The starting design was a 124-residue nanobody modelled against ClpS, the adapter protein of the ATP-dependent Clp protease, from Planctomycetota.

Target sequence: MSVPQIAAPAKENEAARREKPRRAPRYRVLLHNDHVTPMDFVVAMLLRHFHKTEHEAQRLTWEAHTRKVSLIAVLPLEQAEFRVAQVHAIARPRKFPLTLTYEPEE

Starting nanobody: QVQLVESGGGLVQAGGSLRLSCAASERTSGIITMGWFRQAPGKEREFVAAILWFSGSTDYADSVKGRFTISRDNNKNTISLQMNSLKPEDTAVYYCAALDFYVPKPREEDYQHWGQGTQVTVSS

Computed backbone of the complex, before any changes:
């Protein structure tokens, strides 16, 4: 006559947990050392455009000085592009060779 | 808004010393330069000394070089001006000022935040 209704186990939920969600690509923003750009200018850029604390901005600036490069942020592409462009637009008229780059996190 | 409060002014005899302090009400991200200006009666306000907050690099007016020393306090948010070998011509209201951007040789009009001033009087 009628077939008993069997409650489905959590198999569909288990299969959904197995499926790996895609995430938006993230980009590593790198601060590169140079011997021309004043330290206080670099710190100011990190405070204003990367919202670092004073301690973190000093540490990242010193790290770039001692190790040639420091990782200052991991951001979505649009944000990495925008903030790097802001800093360069401020630095270049002042003849500062300050260089930020971004690369896929991978 | 940053509020700057000067202290340490007073009356002192020529040849004496005073130490001024300037406290910022709160350290805000972006303060890069702090300095001192002074205004004597009937004169325009003039630059005295400045310090870059993070590097500690200093600059002085020629009239005070060798006699005045600007420094940053270890307690942060405070700068000081040690004034030695004071002369009657150092008599003025001394103002603390701050700037939230890097400028190699900032002029008075570049400074964005100002204290109310403290009187320094050097008697003969």
């Amino acid at each position: 006559m009628s077939v008993p209704q069997i409650a489905a186990p959590a198999k569909e939920n288990e299969a959904a947990r197995r499926e790996k969600p895609r995430r938006a690509p993230r980009y590593r923003v790198l601060l590169h050392n140079d011997h021309v750009t004043p330290m206080d200018f670099v710190v100011a850029m990190l405070l204003r455009h990367f919202h670092k604390t004073e301690h973190e901005a000093q540490r990242l600036t010193w790290e770039a000085h001692t190790r040639k490069v420091s990782l200052i942020a991991v951001l979505p592409l649009e944000q990495a592009e925008f903030r790097v462009a802001q800093v360069h637009a401020i630095a270049r008229p002042r003849k500062f060779p300050l260089t930020l780059t971004y690369e896929p996190e991978e | 808004q940053v509020q700057l409060v000067e202290s340490g002014g007073g009356l002192v005899q020529a040849g004496g010393s005073l130490r001024l302090s300037c406290a910022a009400s709160e350290r805000t991200s972006g303060i890069i330069t702090m300095g001192w200006f002074r205004q004597a009666p009937g004169k325009e306000r003039e630059f005295v000394a400045a310090i870059l907050w993070f590097s500690g690099s200093t600059d002085y007016a020629d009239s005070v070089k060798g006699r005045f020393t600007i420094s940053r306090d270890n307690n942060k948010n405070t700068i000081s001006l040690q004034m030695n070998s004071l002369k009657p011509e150092d008599t003025a209201v001394y103002y603390c000022a701050a700037l939230d951007f890097y400028v190699p040789k900032p002029r008075e009009e570049d400074y964005q935040h100002w204290g109310q001033g403290t009187q320094v009087t050097v008697s003969s």

With each chain numbered sequentially, the binder's CDR2 sat on the target's helical D40: L52 packed against it, F54 and S55 hydrogen-bonded to it through their backbones, and S55 added a side-chain bond. The F54 ring lay against target V43, E54 and Q58. In CDR1, I32 rested on target A44, while in CDR3, F101 met target M45 and R48 and Y102 covered target P38, D40, F41 and F96. All structures and effects on binding here are computed, plausible estimates that were never measured.

Round 1 tried I32N/F54Y and was predicted to be strongly deleterious. The variant had no reliable pose, so its contacts could not be read. Asparagine put a polar amide where isoleucine had packed on target A44, a possible cost, but it could not be separated from the hydroxyl added to the binder's ring at 54.

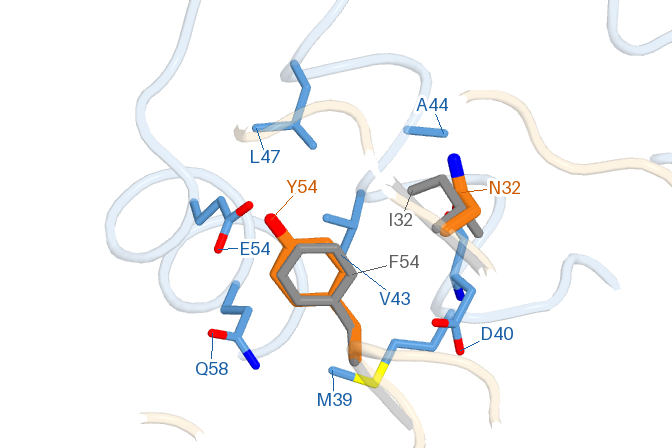
I32N/F54Y overlaid on the earlier pose near target D40, V43, A44 and E54, with old side chains gray, new ones orange and target residues blue. These views use one predicted model apiece and draw its polar contacts as dashes; some don't hold up in repeat predictions, and the text doesn't count them.

With S29Y/F54Y/Y102W in round 2, predicted affinity was far lower, and again no placement was convincing. Binder S29 had made no lasting contact, whereas Y102 was well packed. A bulkier indole may have fitted poorly between target P38, F41 and F96, though any of the mutations could have contributed.

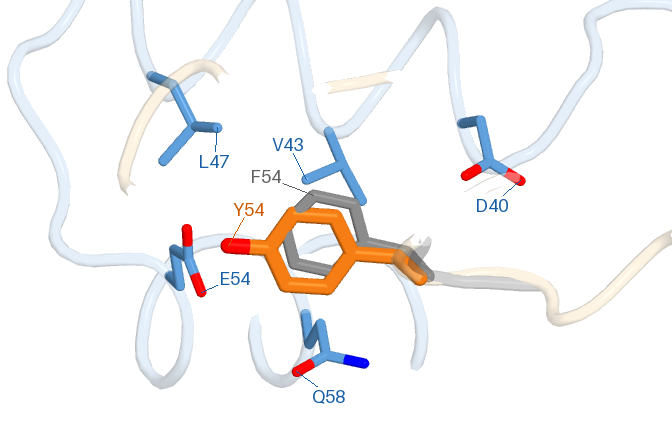
F54Y overlaid on the earlier pose beside target D40, V43, L47, E54 and Q58.

Round 3, T28Y/D100Y/Y102K, also brought a large predicted loss. Binder T28 and D100 had only grazed target E54 and R48, respectively. Replacing the Y102 ring with a flexible, charged lysine on a largely nonpolar patch seemed the likeliest cause, but the pose was too uncertain to tell.

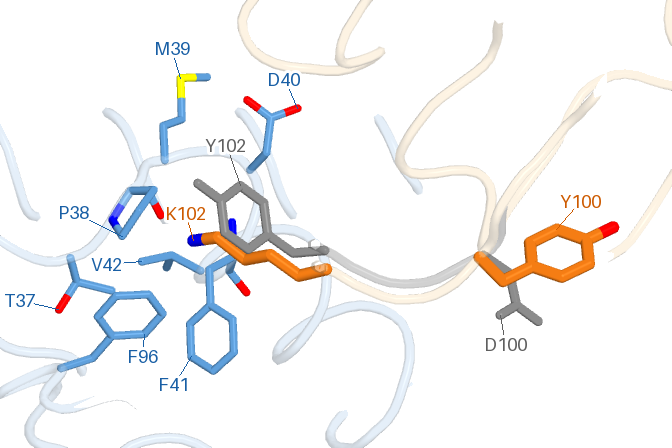
D100Y and Y102K overlaid on the earlier pose near target P38, D40, F41 and F96.

Round 4 introduced T28I/S29Y, which was predicted to be beneficial and became the working design. Binder I28 only brushed target E54, as threonine had. Y29, however, packed on target L47 and E54 and hydrogen-bonded to the backbone of L47 and K52. A tyrosine can span a gap that serine cannot, offering both a flat face and a hydroxyl. These contacts suggested it supplied the gain, although it was not tested alone.

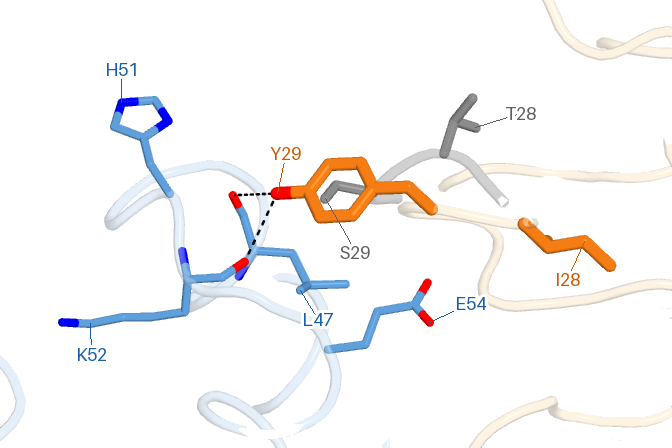
T28I/S29Y beside target L47, H51, K52 and E54.

G30S/S55T, in round 5, lowered predicted affinity sharply and left no dependable pose. The binder's G30 backbone had hydrogen-bonded to target E54, and S55 had bonded to target D40. Both mutations added bulk at close polar contacts, where even an extra methyl might crowd the partner or shift the loop.

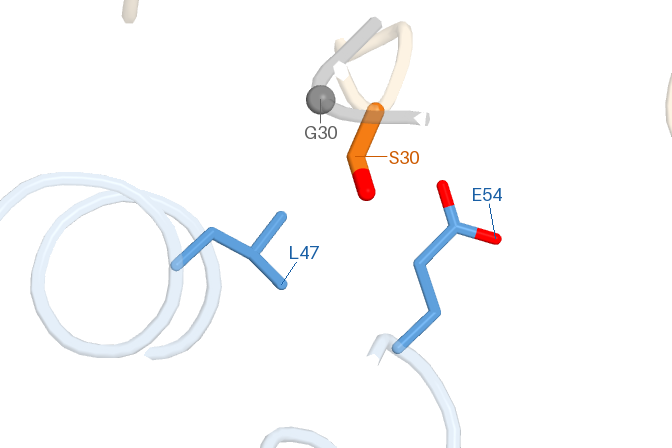
G30S overlaid on the earlier pose near target L47 and E54.

Round 6 paired G30N/W53F and was likewise predicted to be highly deleterious. Binder W53 had been only lightly in contact with target D40. Glycine's small size and backbone freedom may have mattered for reaching target E54, but with no trustworthy pose, the smaller ring at 53 could not be ruled out.

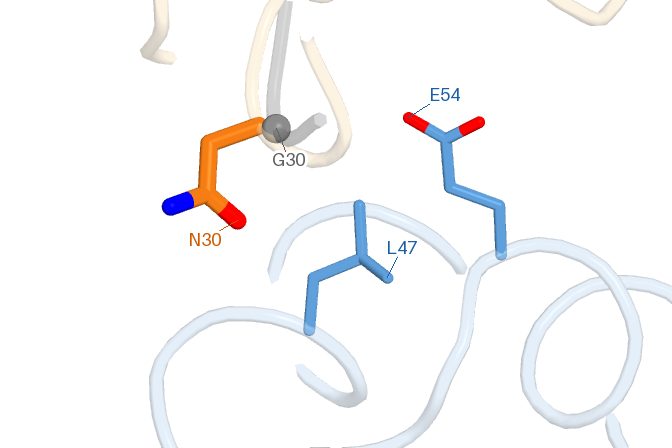
G30N overlaid on the earlier pose near target L47 and E54.

In round 7, L52R/P104D was predicted to be neutral and was not kept. Binder R52 packed on target D40 as leucine had, with no salt bridge appearing despite the opposite charges. Position 104 in CDR3 stayed clear of the target with either residue.

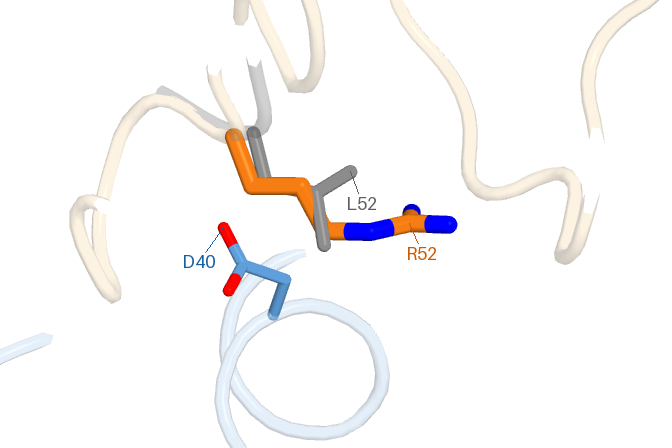
L52R beside target D40.

Round 8 made L52F/F54Y; predicted affinity was higher, and both mutations joined the working design. Binder F52 still packed on target D40, perhaps helped by its broader face. Y54 kept the backbone bond to D40 and the packing on target V43 and Q58, while easing away from target L47 and E54. The contacts offered no clear reason for the gain, but tyrosine at 54, present in the losses of rounds 1 and 2, was evidently acceptable in this setting.

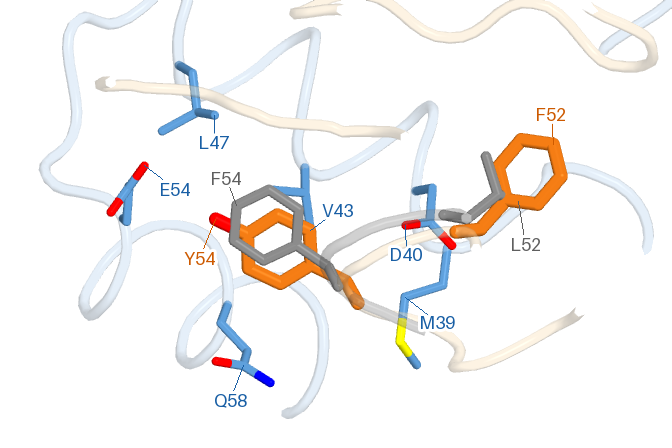
L52F/F54Y among target M39, D40, V43, L47, E54 and Q58.

For R27F/F101Y in round 9, predicted affinity was lower. Binder R27 had formed a salt bridge with target E54, whereas phenylalanine made no stable contact, and nearby Y29 lost its bond to the backbone of target L47. Y101 packed on target R48 as before, so the damage probably lay in CDR1.

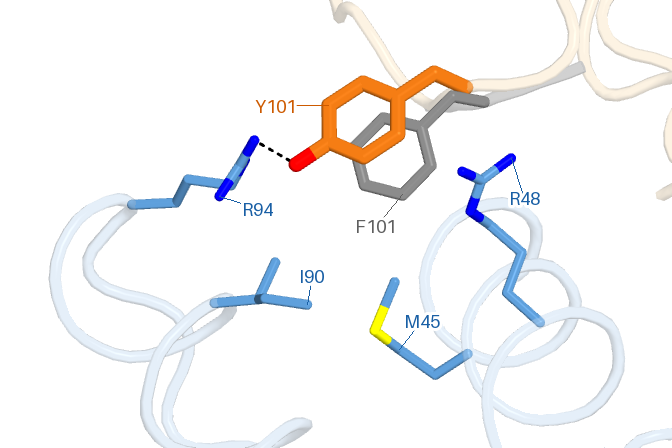
F101Y near target M45, R48, I90 and R94.

Round 10, G30H/F101D, was predicted to be deleterious. Binder D101 exchanged packing on target R48 for a salt bridge with target R94, Y102 gained a backbone bond to R94, and Y54 regained target L47 and E54. But H30 gave up the backbone bond to E54 and leaned on L47, while Y29 lost its packing there and its bonds to the target backbone. Histidine apparently displaced the tyrosine, at a cost the new contacts did not repay.

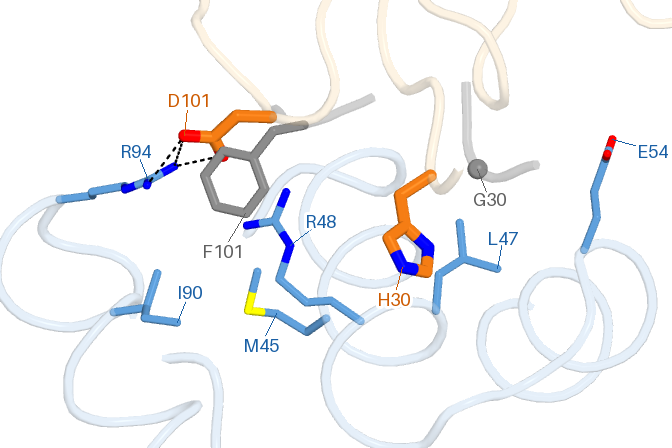
G30H/F101D with target L47, R48, E54 and R94.

S57R/D100S/F101D followed in round 11, was predicted to be beneficial and was carried forward. Binder position 57 had no persistent contact before or after. S100 only skimmed target R48, with which D100 had by then formed a salt bridge, and D101 lost the ring's packing on R48 without holding a new partner. These contacts did not explain the improvement, though it supported the inference that G30H had caused the previous loss.

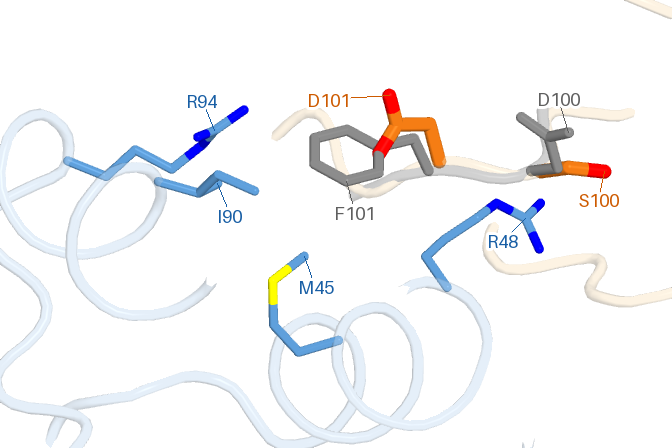
D100S and F101D near target M45, R48, I90 and R94.

Round 12 tested I28L/Y54K/S55R, with a steep fall in predicted affinity and no credible pose. Binder position 28 was peripheral, but Y54 had packed on target M39, V43 and Q58, and S55 had bonded to target D40. Long, positive side chains might seem suited to the acidic D40, yet here they replaced a ring and a short hydrogen-bond donor that probably fitted better.

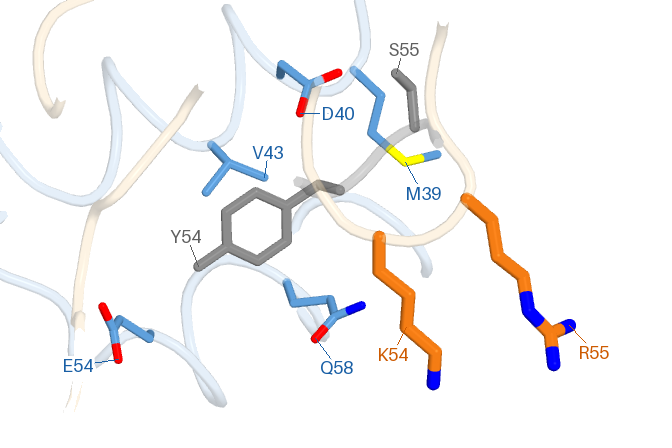
Y54K and S55R overlaid on the earlier pose near target M39, D40, V43, E54 and Q58.

The prediction for round 13, Y29L/Y54F/Y102L, was strongly deleterious. Leucine could not supply the binder's Y29 hydroxyl bonds to the target backbone, nor the flat face of Y102 against target F41 and F96. With Y54 also altered and the pose unresolved, the loss could not be apportioned.

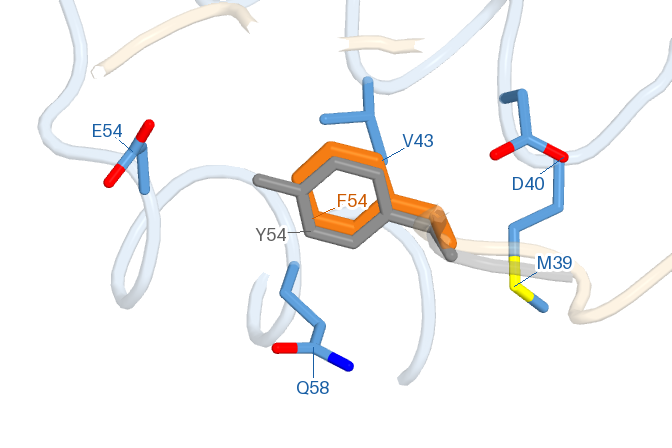
Y54F overlaid on the earlier pose near target M39, D40, V43, E54 and Q58.

Round 14 combined G30M/S55K/Y102W, and predicted affinity was again much lower, with no settled placement. Each mutation enlarged a binder residue in close contact: G30 at target E54, S55 at target D40 and Y102 at the patch around target F41. Crowding was a plausible cause.

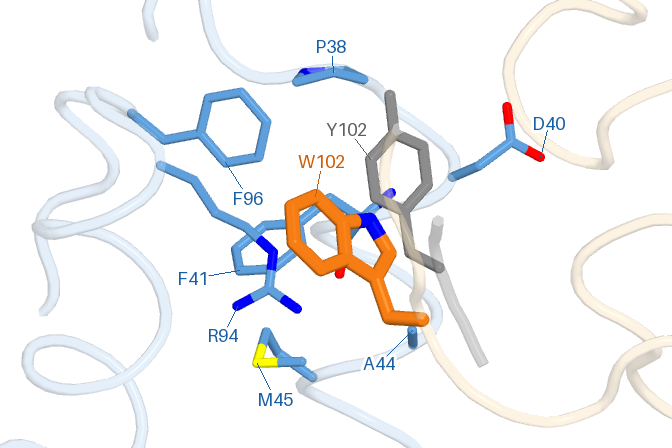
Y102W overlaid on the earlier pose near target P38, D40, F41 and F96.

F52L/Y54F, in round 15, reversed round 8 and was predicted to be very deleterious. Binder L52 still packed on target D40, and F54 kept its backbone bond to D40 and its contact with target V43 and Q58, losing only target M39. So modest a change hardly explained the size of the drop, but it confirmed the predicted preference for F52 and Y54 as a pair.

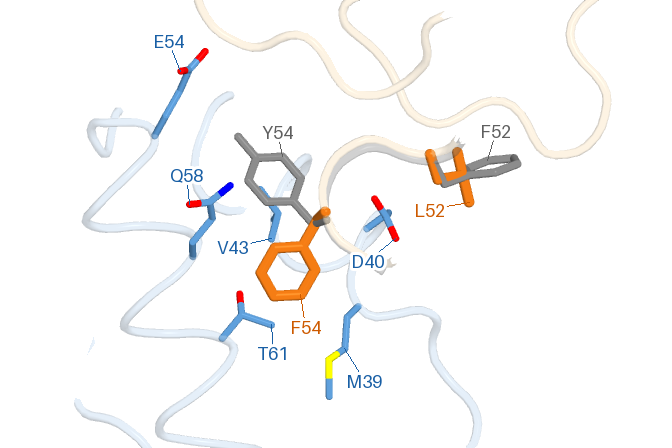
F52L/Y54F beside target M39, D40, V43, E54 and Q58.

Round 16 tried M34F/F52R, which left predicted affinity far lower. Binder R52 only grazed target D40 and W53 lost its backbone bond to that residue, although Y54 gained packing and a hydrogen bond with target E54. Position 34 made no steady contact either way. Since arginine at 52 had been tolerated in round 7, the loss may have reflected removal of the ring, or F34 disturbing the loops from within.

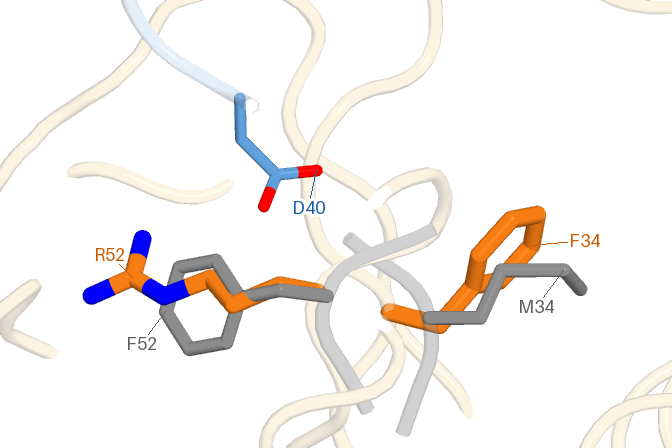
M34F/F52R, with target D40 drawn.

The best design was that of round 11, carrying T28I/S29Y/L52F/F54Y/S57R/D100S/F101D. Its modelled interface was confident and its predicted affinity far higher than at the start.

Final nanobody: QVQLVESGGGLVQAGGSLRLSCAASERIYGIITMGWFRQAPGKEREFVAAIFWYSGRTDYADSVKGRFTISRDNNKNTISLQMNSLKPEDTAVYYCAALSDYVPKPREEDYQHWGQGTQVTVSS

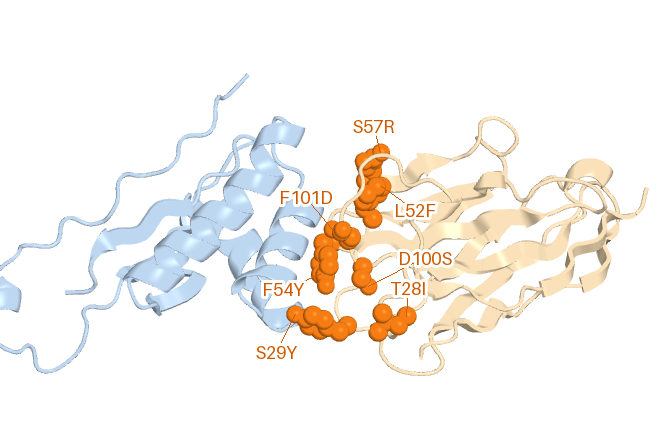
The final complex, with the target pale blue, the binder pale orange and side chains that differ from the start as orange spheres.

On this target, the predictions favored a binder that surrounded D40 with backbone hydrogen bonds from positions 53 to 55, a small serine at 55, and the aromatic pair F52 and Y54, the latter lying on target M39, V43 and Q58. In CDR1 they favored tyrosine at 29 for target L47 and the K52 backbone, glycine at 30 for target E54, nonpolar I32 over target A44, and probably retaining R27. In CDR3, Y102 covered target P38, F41 and F96, while side-chain contacts from 100 and 101 to target R48 appeared dispensable.

The predictions argued against enlarging binder G30 or S55, replacing Y102, or placing long positive side chains around target D40 for charge alone. Every mutation came with others, so these were recurring patterns and not isolated effects.